The target is TRAF-interacting protein with FHA domain-containing protein A, from Sorex.

Target sequence: MSYFEEADTEETVTCLQMTLYHPSQQQNEIFQSIKFYNREKLPSSEVVRFGRNSSICRYTFQDRQVSRVQFSLQLFKKFDSSVLSFEIKNMSKKTSLLVDNKELGYLNKMDLPYRCMVRFGDYQFLLEKEDGESLEFFETQFILSPKSLSQENNWPAQKPVPEDGSYSSWCTQDSSPLEMDENEF

Starting minibinder: SYDEEIEVLLDIMIFLRERQKAILKRWKASKDPREREELVREFLRVQAIRRRIVAEFYRVRELRRAAQ

The predicted pose of the binder on its target:
């Protein structure tokens, strides 16, 4: 009786696969707190925050170039569709968020296609959704890429972001245009 | 398109799961041994159909992924 009740109500769960790349991923342990290759089950109501602040963000990066909250993801259902979607929102005043070819400024948001590239700074996230039926839970899974994802998908390069106040090695170059490209020597 | 096929398959999967839940609810409320046995047989019949639909759903998801 009890096994009949339990065994026959399983439902498929949406999974967001996130393939990550950063050029410094080997040297700086920026992904130290990310548990790769495991599926983590989260409630559908959670706004999943990514950033440097471990008190607020579900997923954190050990990198001072990352904002305290960089962006968020949230699962949602359109009224007339059984297909669940993710909404991404840029939470950073410091950097723009690129979703494929679309640039999102601070607090701007969009619905994600089932497969897309998300970039900010030198970070690259290939997001791929495995559809499921559950309205109560979804899963995340992180995959570490050994190489850059941008070369294979022809995404535009991230715009340079000047690090005012946090980039001390360029003080002379910022204050003097006459120092242009002395490396030609 | 694969996106349209996935949506149709999800609709069917959800419908069949709700049918199973309704059968289970009736089974829990029934005191008639014949009705309870009939409900178990119907539940298993729906389960077999749902498992085939879920297998097709996984196949179509993989086809969509491979078509990238």
């Amino acid at each position: 009786m009890s096994y009949f009740e339990e065994a026959d109500t399983e439902e498929t769960v949406t999974c967001l696969q996130m393939t990550l790349y950063h050029p410094s991923q080997q040297q700086n342990e920026i992904f130290q707190s990310i548990k790769f290759y495991n599926r983590e089950k989260l409630p559908s109501s959670e706004v999943v925050r990514f950033g440097r602040n471990s008190s607020i963000c579900r997923y954190t990066f050990q990198d001072r170039q990352v904002s305290r909250v960089q962006f968020s993801l949230q699962l949602f259902k359109k009224f007339d569709s059984s297909v669940l979607s993710f909404e991404i929102k840029n939470m950073s005043k410091k950097t723009s968020l690129l979703v494929d070819n679309k640039e999102l400024g601070y607090l701007n948001k969009m619905d994600l296609p089932y497969r897309c590239m998300v970039r900010f700074g030198d970070y690259q996230f290939l997001l791929e959704k495995e559809d499921g039926e559950s309205l109560e839970f979804f899963e995340t899974q992180f995959i570490l890429s050994p190489k850059s994802l941008s070369q294979e998908n022809n995404w535009p390069a991230q715009k340079p972001v000047p690090e005012d106040g946090s980039y001390s090695s360029w003080c002379t170059q910022d204050s003097s245009p006459l120092e242009m490209d002395e490396n030609e020597f | 398109s694969y996106d349209e096929e996935i949506e149709v398959l999800l609709d069917i999967m959800i419908f069949l799961r709700e049918r199973q839940k309704a059968i289970l609810k009736r089974w829990k409320a029934s005191k008639d041994p014949r009705e309870r046995e009939e409900l178990v047989r119907e539940f298993l019949r729906v389960q077999a159909i749902r498992r085939r639909i879920v297998a097709e759903f996984y196949r179509v998801r993989e086809l969509r992924r491979a078509a990238q």

All structures and binding outcomes here come from computation, not from measurement.

The first mutant of the binder is Q47I+R61M, both in helix 2. Q47 hydrogen-bonds to target D8, while R61 forms a salt bridge with target E130 and a hydrogen bond to the D131 backbone. The mutant comes out far behind the starting design in the prediction, with no reliable binding position. Neither hydrophobic replacement can make those polar bonds, which may be why.

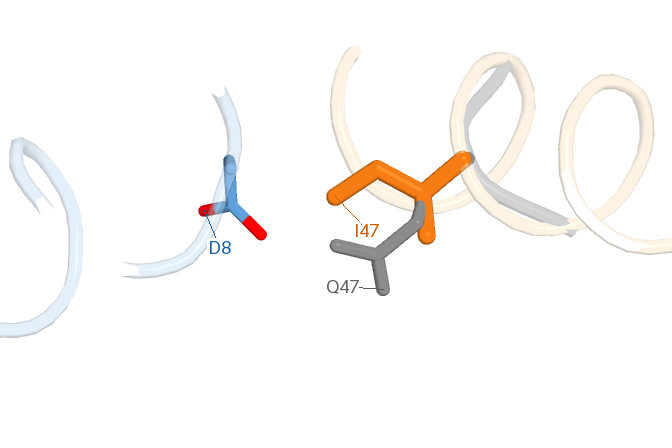
Q47I beside target D8, overlaid on the starting pose, with the old side chain gray, the new one orange and target residues blue. The close-ups each come from a single predicted structure, whose polar contacts are dashed; the description keeps to bonds found in a majority of the models.

I14R+W27F changes helix 1, where I14 rests against target E133 and W27 against target M1 and F4. The prediction puts this mutant ahead, and it becomes the incumbent. R14 hydrogen-bonds to the target backbone at S82 and E133 and reaches L135, while F27 stays on target F4. Arginine's long reach to backbone carbonyls plausibly helps, though either swap could be responsible.

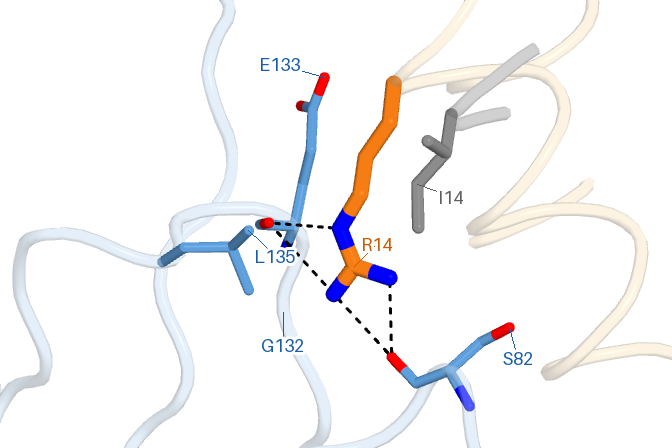
I14R with target S82, G132, E133 and L135.

I6T+L24F replaces helix 1 residues touching target D131 and F4, respectively. The predicted result is about level, so the incumbent stays. Each new side chain keeps its predecessor's partner, suggesting some tolerance at both positions.

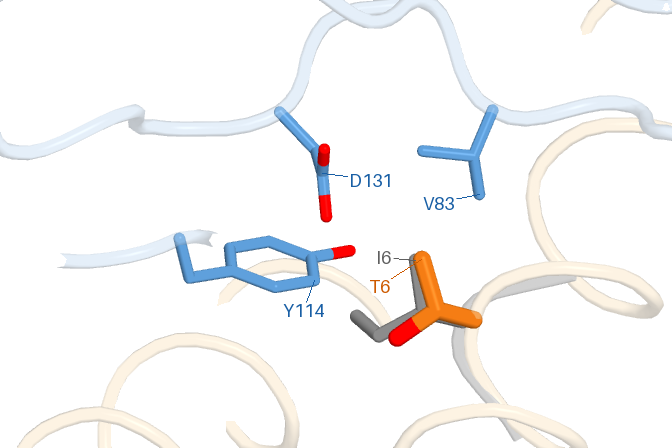
I6T with target V83, Y114 and D131.

In E7R+R61K, the old glutamate hydrogen-bonds to target S81 and S82, and the old arginine to the target's D131 backbone. Neither mutant nor incumbent pulls ahead in the prediction, and the swaps are dropped. R7 merely touches target S82, whereas K61 keeps the backbone bond and adds a salt bridge to target E130. Loss and gain may cancel.

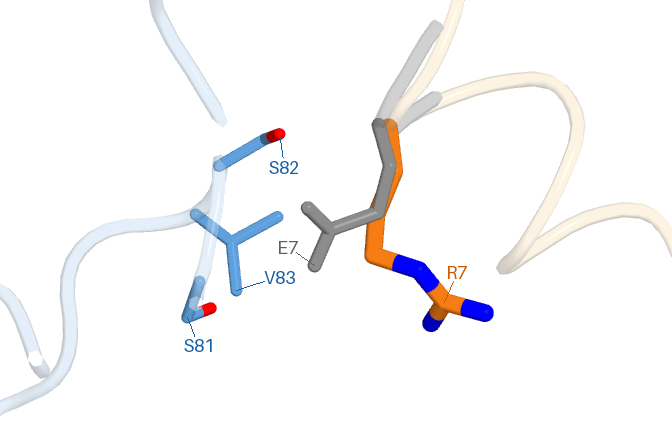
E7R with target S81, S82 and V83.

R14N+R17H alters the middle of helix 1. R14 bonds to the target backbone at S82 and E133, and R17 forms salt bridges with target D8 and E11. This pair falls far behind in the prediction and finds no convincing placement. Shorter, largely neutral side chains probably serve this acidic surface poorly when both arginines go.

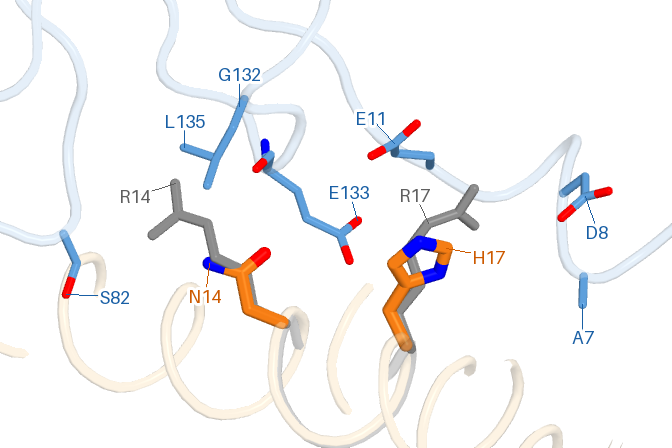
R14N+R17H overlaid on the incumbent's pose, with target A7, D8, E11, S82, G132, E133 and L135.

E7S+F43Y+R61N spans both helices. E7 bonds to target S81 and S82, F43 nestles against target Y3, F4 and A7, and R61 bonds to the target's D131 backbone. The prediction leaves it far behind, without a dependable pose. Shortened polar side chains or a hydroxyl in a hydrophobic contact could be to blame.

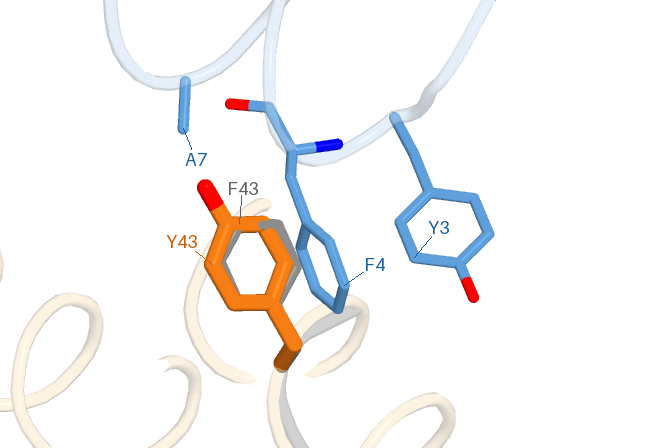
F43Y overlaid on the incumbent's pose, with target Y3, F4 and A7.

E7T+M13I replaces the same serine-binding glutamate and a helix 1 methionine lying against target E133. It comes out far behind in the prediction. T7 touches target S82 without hydrogen bonds, I13 still meets target E133, and binder L10 loses target S82 and V83. Since E7R also gave up those bonds in a level mutant, the trouble may instead be β-branched residues disturbing the helix and its packing.

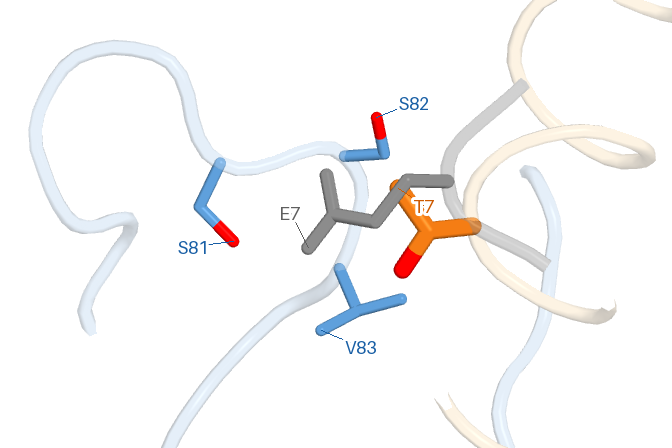
E7T with target S81, S82 and V83.

D11N+R61Y changes residues that hydrogen-bond to target S82 and the D131 backbone, respectively. In the prediction, the mutant lands far behind. The binder sits differently, and neither new residue holds a lasting contact. The charged originals may help set its position, although their roles cannot be separated here.

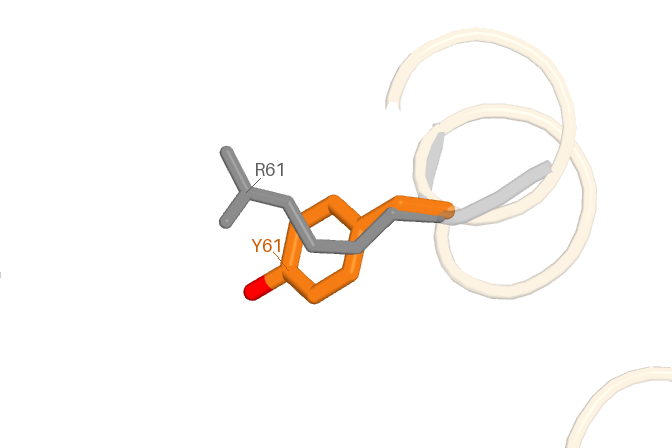
R61Y, with the old binder overlaid on the new pose and no target residue near enough to draw.

E7D+R17N shortens two helix 1 residues, E7 at target S81 and S82, and R17 at target A7, D8 and E11. The prediction is roughly a tie, leaving the incumbent in place. D7 preserves the serine bonds, and N17 hydrogen-bonds to target T9 and E11. These new bonds may make up for the lost salt bridges.

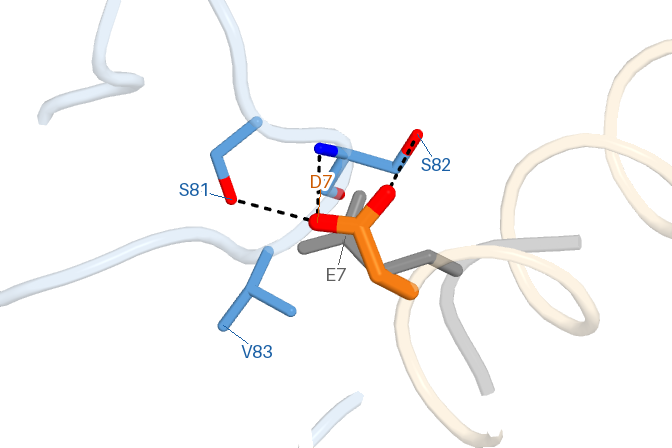
E7D with target S81, S82 and V83.

L10R+V54I takes a residue from each helix. L10 lies against target S82, V83 and E133, while V54 only grazes target T12. The mutant ends far behind in the prediction, with no trustworthy pose. A long, charged side chain may fit badly where leucine packed.

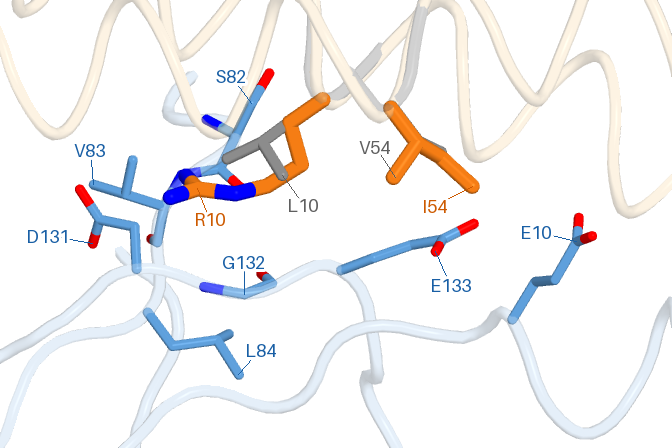
L10R+V54I overlaid on the incumbent's pose, with target E10, S82, V83, L84, D131, G132 and E133.

L24I+V54I pairs the same swap near target T12 with one at the leucine touching target F4. It comes out ahead in the prediction, and both swaps carry forward. I24 stays on target F4, I54 brushes target E10, T12 and E133, and binder R61 gains a salt bridge to target E130 as binder R17 loses one to target E11. These contacts do not clearly explain the gain, but the result points to L10R as the previous mutant's likely problem.

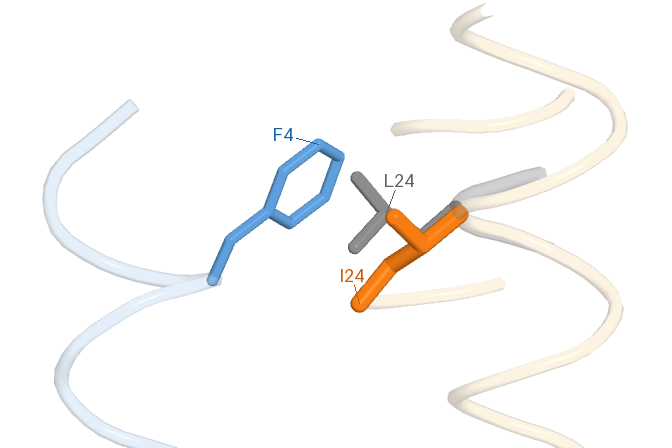
L24I with target F4.

In F27Y+V46I+Y58K, F27 contacts target M1 and F4, while on helix 2, V46 has no lasting target partner and Y58 leans on target T12. The prediction places the mutant ahead, making it the incumbent. Y27 keeps both partners, I46 remains off the interface, and K58 only skims target T12. Added positive charge may suit the acidic target, but no swap can be credited alone.

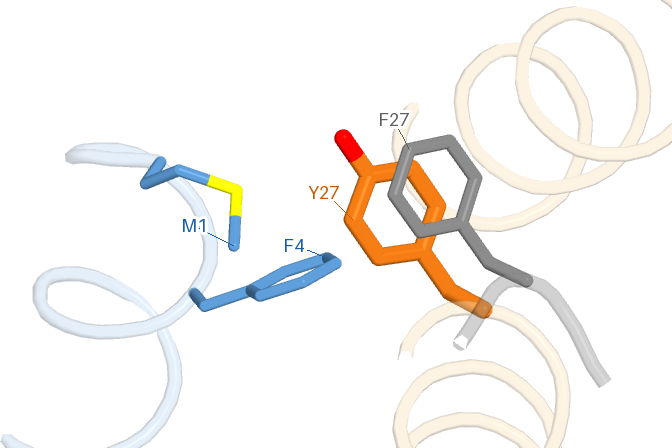
F27Y with target M1 and F4.

Q47I+R51H changes helix 2, where Q47 hydrogen-bonds to the target's Y3 backbone and R51 forms salt bridges with target E6 and E10. This mutant finishes behind in the prediction. I47 touches target T9, and H51 has no persistent partner. Losing polar links to the target's N-terminal helix is a likely cost.

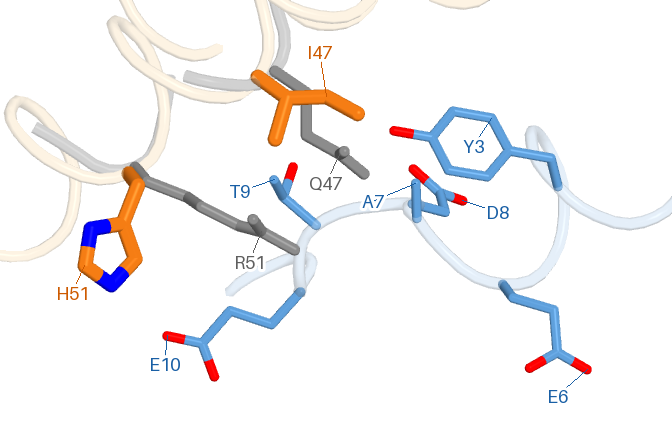
Q47I+R51H with target Y3, E6, A7, D8, T9 and E10.

E7Q+R51D+I54Y replaces the glutamate at target S81 and S82, the arginine at target E6 and E10, and the isoleucine near target T12. The prediction has it far behind. Q7 touches target S82 without hydrogen bonds, Y54 rests on target T12, and D51 makes no stable contact. Repulsion between D51 and the target's glutamates may contribute.

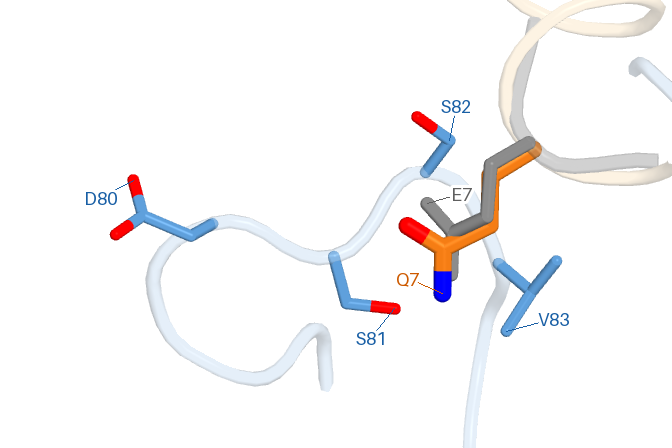
E7Q with target D80, S81, S82 and V83.

R17Y+Q47E replaces the arginine paired with target D8 and E11 and the glutamine bonded to the target's Y3 backbone. It comes out behind the incumbent in the prediction. Y17 lies against target T9 and E11, E47 holds no steady contact, and binder R51 loses its salt bridges. A more negative binder face probably suits this acidic stretch less well.

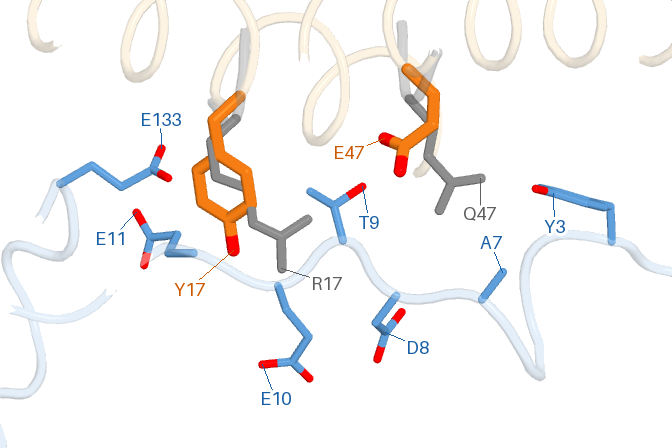
R17Y+Q47E with target Y3, A7, D8, T9, E10, E11 and E133.

The best design overall is I14R+L24I+W27Y+V46I+V54I+Y58K, which comes out far ahead of the start in the prediction and has a confidently modelled interface.

Final sequence: SYDEEIEVLLDIMRFLRERQKAIIKRYKASKDPREREELVREFLRIQAIRRRIIAEFKRVRELRRAAQ

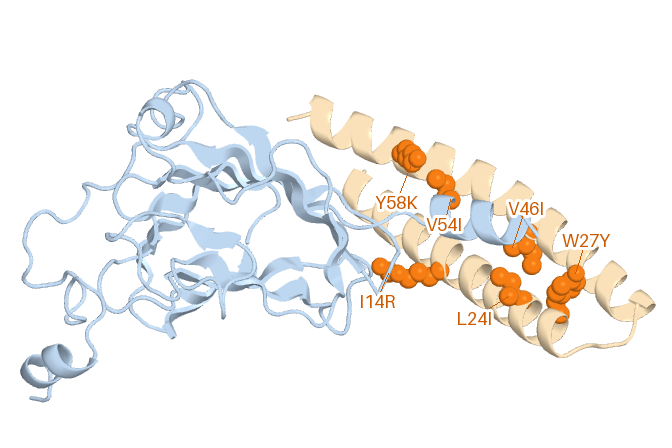
The final complex, with the target pale blue, the binder pale orange and side chains changed from the start as orange spheres.

The predictions favor a binder that meets this target's acidic surface with long, positive side chains. Binder R17 pairs with target D8 and E11, R50 with target E133, R51 with target E6 and E10, R61 with target E130, and R64 with target D131, while R14 bonds to the target backbone. Lysine at binder position 61 and asparagine at 17 appear tolerable, each seen only alongside another swap.

They also favor hydrophobic or aromatic residues at binder positions 24, 27 and 43 around target F4, and leucine at 10 against target V83. Acidic side chains at binder positions 7 and 11 supply hydrogen bonds to the target's S81–S82 loop, and binder Q47 supplies one to the Y3 backbone.

Judging from combined swaps, the changes to avoid are arginine at binder position 10, uncharged residues at 61, removing both arginines at 14 and 17, β-branching at both 7 and 13, and acidic residues at 47 or 51.